The target is the bacterial ribosome hibernation promoting factor.

Target sequence: MDIRIQAIHFDATEQLKAFIQKKLEKLTRFADDIQAAEVVLKVVKPEVSNNKEASIKLKVNGADFFVDKTGNSFEESVDLCIDVLKRKLEKHKEA

Starting nanobody binder, numbered sequentially along its chain: QLQLVESGGGLVQPGGSLRLSCEASGFTIEDHVMYWYRQAPGKQRELVAFINSDGSTYYADSVKGRFTISRDNAKNTVYLQMNSLRPEDTAIYYCAKNVLEGFLLTDYWGKGTPVTVSS

Folding the sequences together gives this model.
Amino acid sequence: MDIRIQAIHFDATEQLKAFIQKKLEKLTRFADDIQAAEVVLKVVKPEVSNNKEASIKLKVNGADFFVDKTGNSFEESVDLCIDVLKRKLEKHKEA
Amino acid sequence: QLQLVESGGGLVQPGGSLRLSCEASGFTIEDHVMYWYRQAPGKQRELVAFINSDGSTYYADSVKGRFTISRDNAKNTVYLQMNSLRPEDTAIYYCAKNVLEGFLLTDYWGKGTPVTVSS
């Protein structure tokens, strides 16, 4: 799986990148044809809580899946995205 | 074909209420952060509210306590209940979501629904 991570107006730490990569690699339990994952991290508005947005697009053979979530940390937001993507991969498999 | 259609705007007196609707097609609103923005003539577009998939919400300070964002996943529709309206709430209100194309994150906007608060 080709994984690309972009952080808007900040540099993501190596720890955060490794966290994201590990979570995305676990999605291979639900599909063996995941070609790429595109991850964009941004802060929606600095003065608000729950403002760490993660946007994730998976490229799978025959489909793209795109989700975005906010949370109090980028790790939380990525986890929320992973939960949705898991369900979408399960549905895609049944088709 | 992604589409966002806002409705429910109009002319209202100060202190009045309006409920805006945003009907989405081409995607499932539950998978995304959904946003309401507004833009008054000659001003920059400003964030009013958003709702996350878990139902958590954000409100700009200028509308907090007066506006409520909500959604109906079965109707694929987002709402903005606007109470205690003030003349400064006059704007075109837009429903929006993020779009990721070729690693470029941008916003998709509806055409907007105009709201005028005037005595």

All structures and binding changes described here are computed predictions, not measurements.

Does Asp31→Phe + Leu100→Tyr in the binder raise, lower or preserve binding?

Prediction: Lowers it sharply, so the starting design remains the reference, meaning the best so far. Binder Asp31 forms a salt bridge with target Lys88, and Leu100 rests against target Val40, Lys57 and Phe66. The variant cannot be placed reliably; lost charge pairing or added bulk could be responsible.

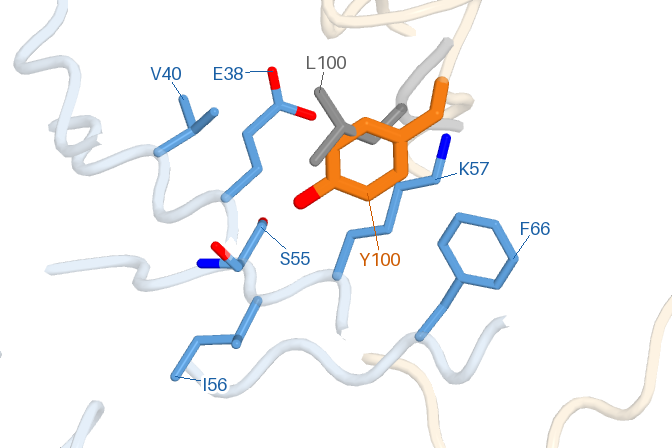
Leu100→Tyr near target Val40, Lys57 and Phe66, with the old side chain gray, the new one orange and target residues blue. In every panel, a dashed line is a polar contact in that particular model; the text follows the consensus of the predictions, so the two can differ.

How does Phe103→Met + Leu105→Trp rate: helps, hurts or neutral?

Prediction: Hurts badly. Both original residues sit in the binder's CDR3 loop and cover target Val40, with Phe103 also reaching target Gln6 and Glu38. No dependable complex emerges, perhaps because tryptophan is too large or methionine replaces the ring poorly.

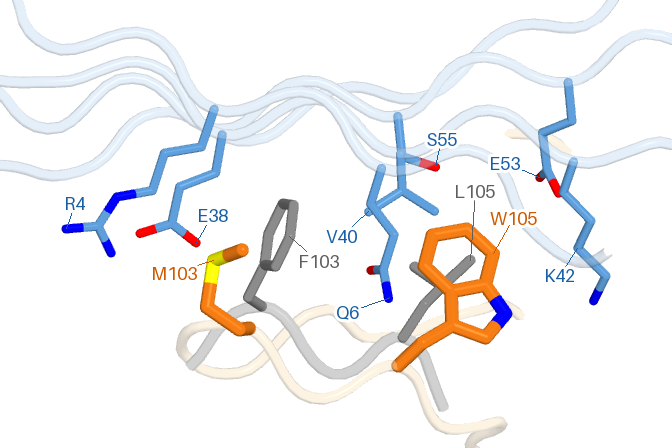
Phe103→Met + Leu105→Trp beside target Gln6, Glu38, Val40 and Lys42.

Does Tyr58→Asp + Asn98→Ser push affinity up or down?

Prediction: Down. In the binder's CDR2, Asp58 adds hydrogen bonding to target Ser49. In CDR3, the shorter Ser98 keeps the bond to target Glu53 but loses that to Asp68, which may outweigh the gain.

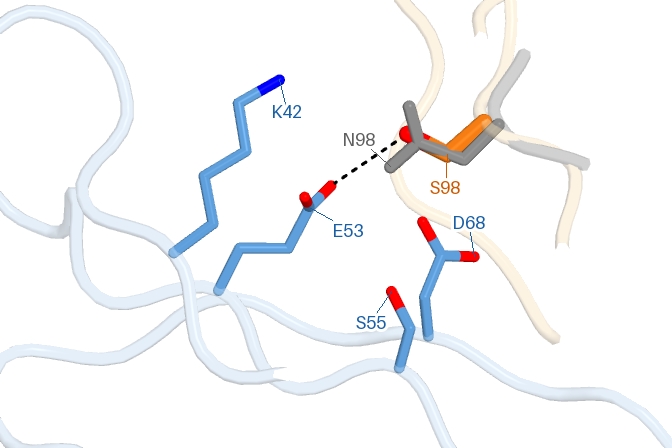
Asn98→Ser near target Glu53 and Asp68.

Any binding benefit from His32→Asp + Phe50→Asn?

Prediction: None; it is a major liability. His32 in CDR1 hydrogen-bonds to target Asp68, and Phe50 in CDR2 leans on target Val44. The variant's placement is uncertain, but an acid facing Asp68 should be repelled, and asparagine offers less hydrophobic surface.

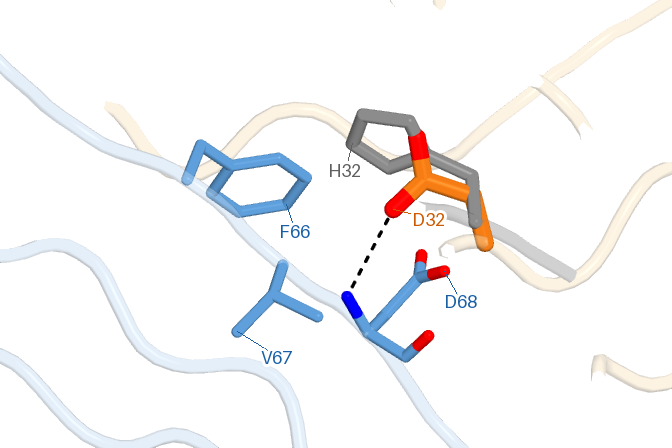
His32→Asp beside target Phe66, Val67 and Asp68.

Would swapping the reference for Gly102→Lys + Leu105→Tyr improve binding?

Prediction: No, a setback. Binder Lys102 finds no lasting partner. Tyr105 adds contact with target Ile8 and a hydrogen bond to Glu53, but binder Phe103 loses its hold on target Ile5 and Val40, suggesting that CDR3 is disturbed.

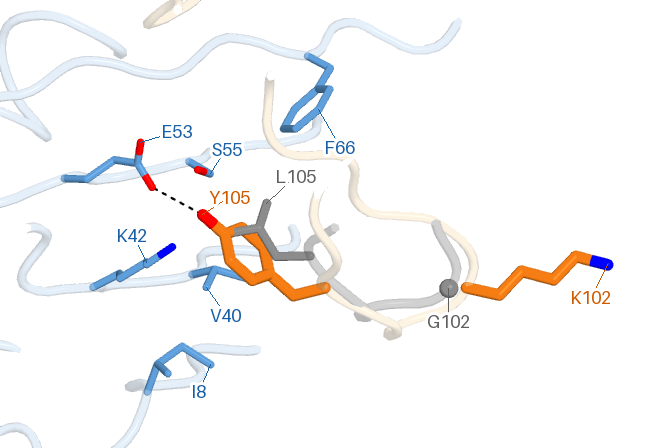
Gly102→Lys + Leu105→Tyr with target Ile8, Val40, Lys42 and Glu53.

Is Ser56→Glu + Tyr58→Asn an improvement or a regression?

Prediction: Neither; it performs about on par, and the reference stays. Glu56 in CDR2 retains the hydrogen bond to target Asn50, while binder Asn58 still touches target Val48 and adds a bond to the backbone of Ser49. This region seems tolerant.

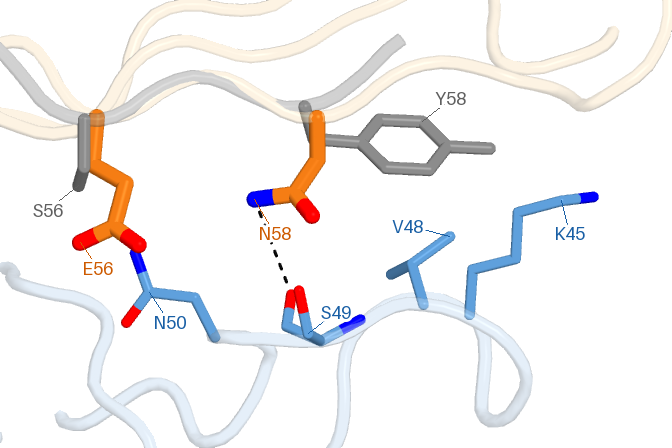
Ser56→Glu + Tyr58→Asn near target Val48, Ser49 and Asn50.

Does Glu30→Tyr + Asn98→Arg raise, lower or preserve binding?

Prediction: Raises it greatly, and both mutations enter the reference. Tyr30 in CDR1 keeps the backbone bond to target Lys69 and reaches Val84 on a target helix. Binder Arg98 lies against target Phe66 and Asp68 and forms a salt bridge with Glu53. Those acids plausibly offset the like charge of nearby target Lys42, though this step cannot divide the credit between the mutations.

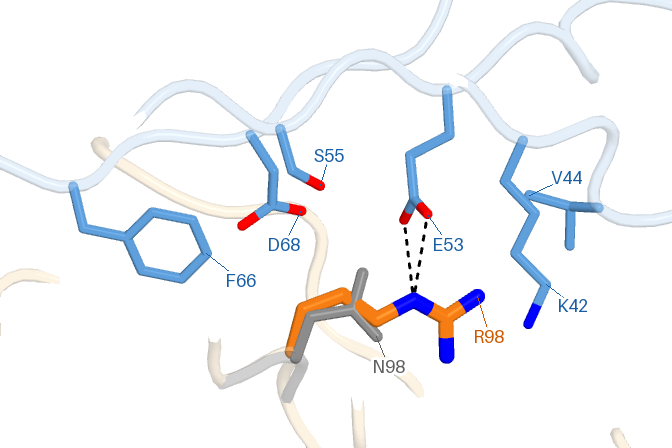
Asn98→Arg among target Lys42, Glu53, Phe66 and Asp68.

Is Tyr35→Leu + Leu105→Phe helpful, harmful or neutral?

Prediction: Very harmful, leaving no trustworthy binding arrangement. Leucine cannot reproduce the hydrogen bond from binder Tyr35 to target Glu53, and a ring at binder position 105 may crowd target Val40.

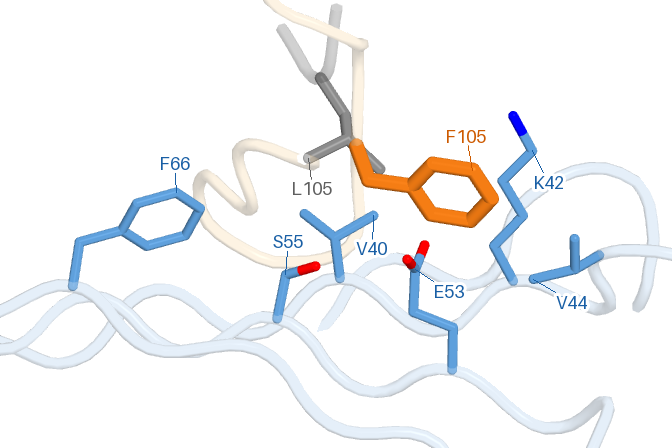
Leu105→Phe overlaid on the reference pose, near target Val40 and Lys42.

Which way does Asn52→Asp + Arg98→Asn move affinity?

Prediction: Far down, with no reliable placement. Reverting binder Arg98 removes its salt bridge to target Glu53, while Asn52 in CDR2, which bonds to the backbone of target Thr70, becomes an acid. Both changes may suit this acidic neighborhood poorly.

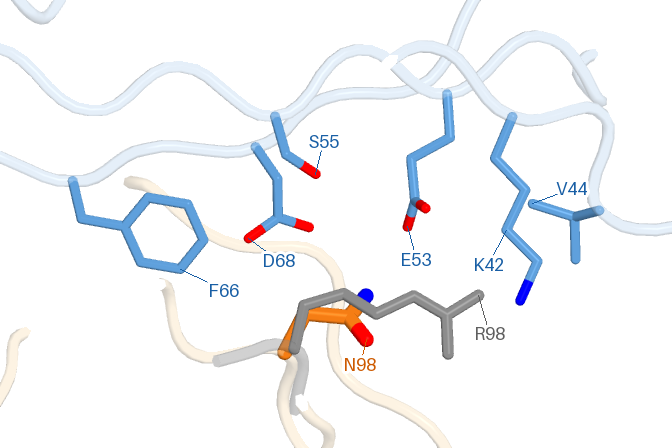
Arg98→Asn overlaid on the reference pose, near target Glu53 and Asp68.

Does binding gain anything from Asp31→Glu + Leu100→Trp?

Prediction: No, it suffers heavily, and the docking is uncertain. Glutamate preserves the charge facing target Lys88, so the trouble may be its extra length, or tryptophan's bulk between target Val40 and Phe66.

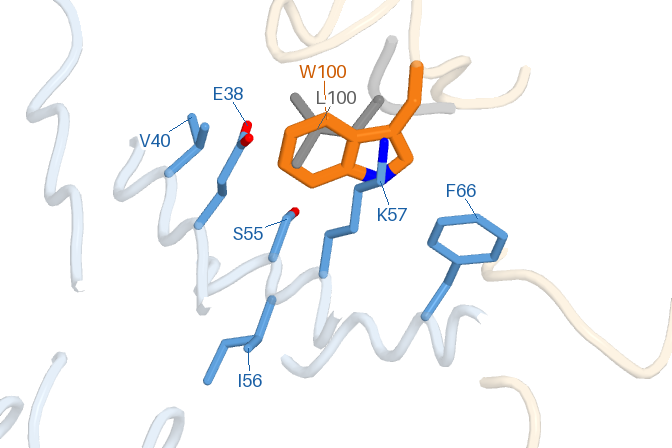
Leu100→Trp near target Val40, Lys57 and Phe66.

Would adopting Tyr58→Gly + Phe103→Gly improve on the reference?

Prediction: Yes, an improvement, and both are carried forward. Binder Gly58 only grazes target Val48, which binder Phe50 now covers. Gly103 gives up the ring's packing but keeps the backbone bond to target Gln6, and binder Tyr30 slips off target Val84. These contacts do not readily explain the gain; glycine may let the loops settle more comfortably.

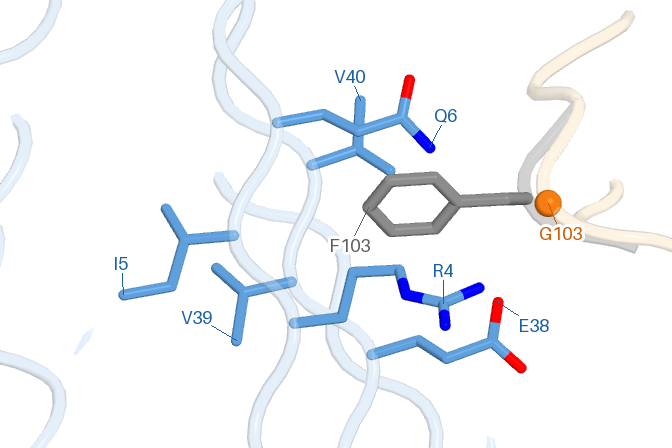
Phe103→Gly beside target Arg4, Gln6, Glu38 and Val40.

For binding, is His32→Lys + Val33→Glu an advance or a regression?

Prediction: A large regression, without a credible complex. Binder Val33 pairs its backbone with target Asp68 and lies along Lys69 and Thr70. Glutamate would bring a negative charge near that acid, while lysine may not match histidine's fit against target Phe66.

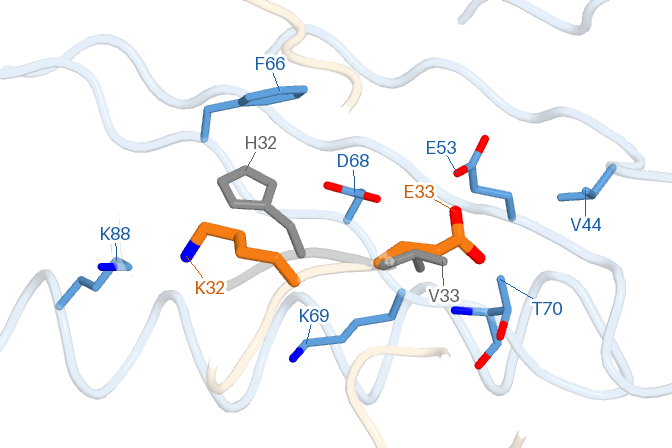
His32→Lys + Val33→Glu overlaid on the reference pose, near target Phe66, Asp68 and Thr70.

Is binding raised, lowered or preserved by Asp54→Asn + Gly102→Asp?

Prediction: Raised, and both mutations join the reference. Neither original residue holds the target steadily. Afterward, Asn54 in CDR2 merely brushes target Leu80 and Asp102 in CDR3 still has no stable partner, so the contacts leave this gain unexplained.

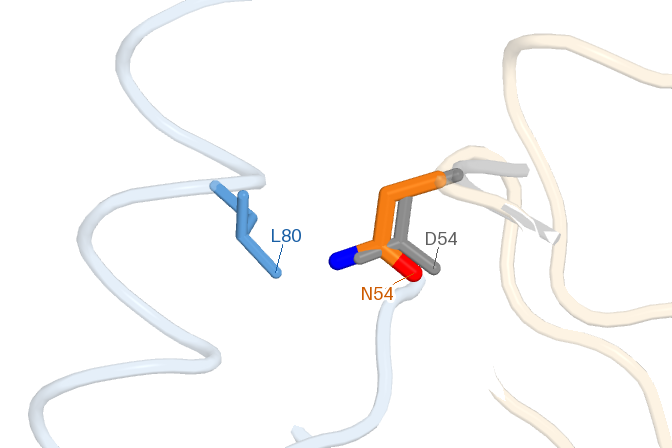
Asp54→Asn near target Leu80.

Does Arg98→Leu + Leu100→Ile help, hurt or make no difference?

Prediction: Hurts severely, and the binder finds no convincing position. Leucine cannot replace arginine's salt bridge with target Glu53, and isoleucine, branching closer to the backbone, may fit less well against target Phe66.

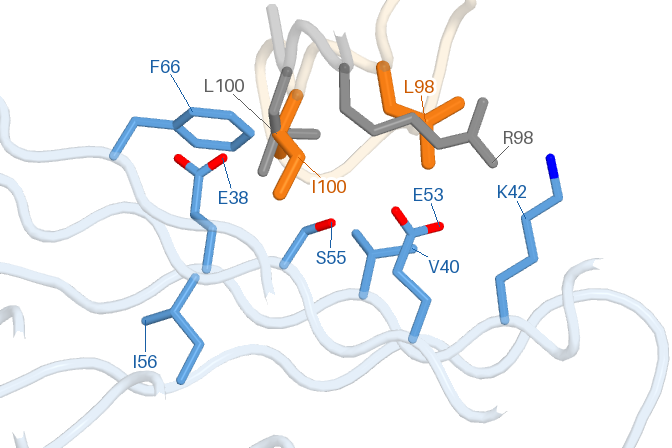
Arg98→Leu + Leu100→Ile near target Val40, Glu53 and Phe66.

Does affinity go up or down with Asn52→Asp + Leu100→Ile?

Prediction: Steeply down. Binder Asp52 hydrogen-bonds to target Thr70 but no longer to its backbone, possibly because aspartate lacks asparagine's donor group. Binder Ile100 trades target Phe66 for Glu38 and Ser55. Either loss could matter.

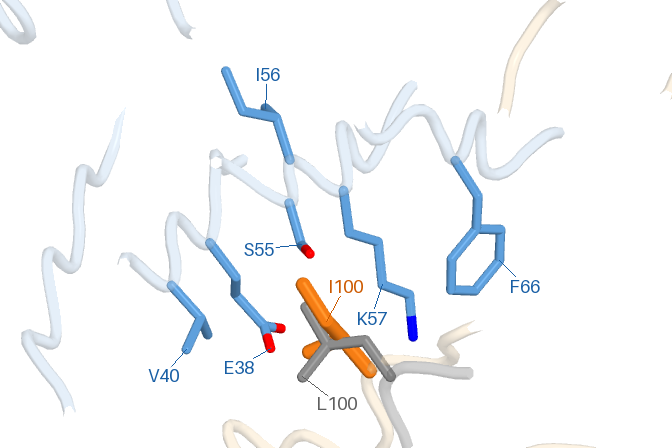
Leu100→Ile among target Glu38, Val40, Ser55, Lys57 and Phe66.

Is there a binding benefit in Arg98→Pro + Leu105→Asp?

Prediction: None; it is a serious liability, and the binding geometry is unresolved. Proline removes the salt bridge to target Glu53 and may distort CDR3, while aspartate puts a charge where leucine covers the target's hydrophobic Val40.

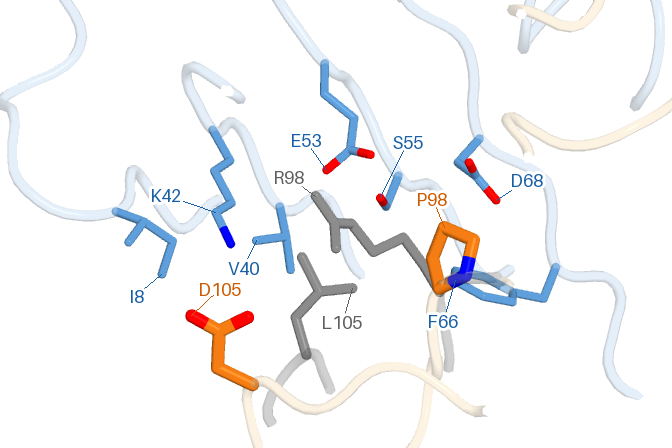
Arg98→Pro + Leu105→Asp overlaid on the reference pose, near target Val40, Glu53 and Asp68.

Would switching to Val33→Tyr + Phe50→His improve binding?

Prediction: No, a major setback, with no dependable fit. Tyrosine may be too bulky beside the target strand carrying Asp68. The more polar histidine may poorly replace binder Phe50, which by now spans target Val44, Val48, Asn50 and Thr70.

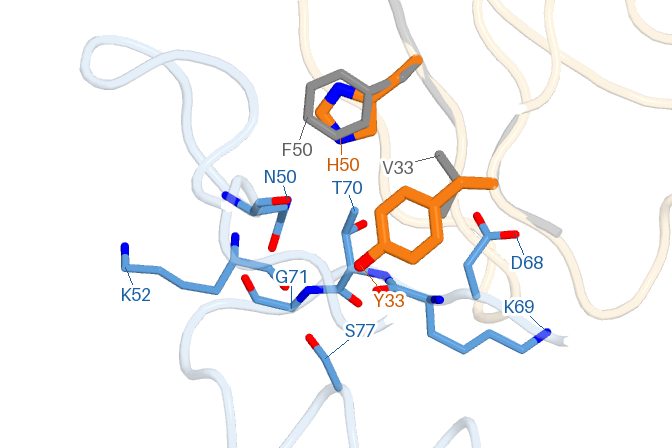
Val33→Tyr + Phe50→His overlaid on the reference pose, near target Asn50, Asp68 and Thr70.

Is Tyr35→His + Ser53→Trp an improvement or a regression from the reference?

Prediction: A large regression. Binder Tyr35 touches target Val44 and hydrogen-bonds to Glu53, which the shorter histidine scarcely reaches. Trp53 in CDR2 gains contact with target Leu80 but forfeits serine's bond to target Lys69. The added packing apparently cannot repay these losses.

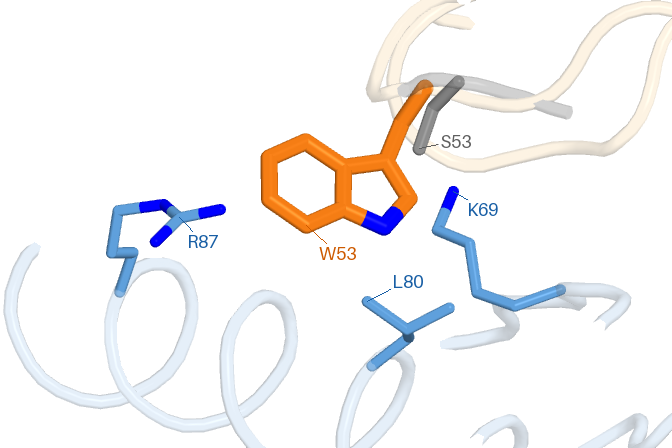
Ser53→Trp near target Lys69, Leu80 and Arg87.

Which design comes out best overall?

Prediction: The one carrying Glu30→Tyr + Asp54→Asn + Tyr58→Gly + Asn98→Arg + Gly102→Asp + Phe103→Gly. It is expected to bind far better than the start, with a confidently modelled interface.

Its sequence: QLQLVESGGGLVQPGGSLRLSCEASGFTIYDHVMYWYRQAPGKQRELVAFINSNGSTGYADSVKGRFTISRDNAKNTVYLQMNSLRPEDTAIYYCAKRVLEDGLLTDYWGKGTPVTVSS

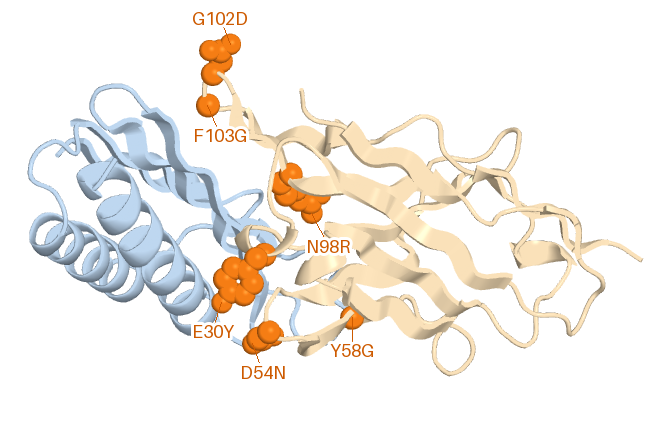
The whole final complex, with the target pale blue, the binder pale orange and side chains that differ from the start as orange spheres.

What does this target want from a binder?

The predictions favor a CDR1 whose backbone pairs with the target strand at Asp68. Binder Asp31 supplies an acid for target Lys88, His32 a hydrogen-bonding ring, and Val33 a compact hydrophobic side chain, while Tyr30 touches target Val84 again in the best design. They also favor a long, positive Arg98 and a hydrogen-bonding Tyr35 facing target Glu53, leucines at binder positions 100 and 105 over target Val40, and aromatic Phe50 against target Val44 and Val48. The binder's small, polar Asn52 and Ser53 bond to target Thr70 and Lys69, whereas its rings at 58 and 103 appear dispensable.

The predictions disfavor variants with acids at binder positions 32, 33, 52 or 105, larger rings at 33, 53, 100 or 105, or the loss of Arg98. Because every step pairs mutations, each single-position preference remains an inference.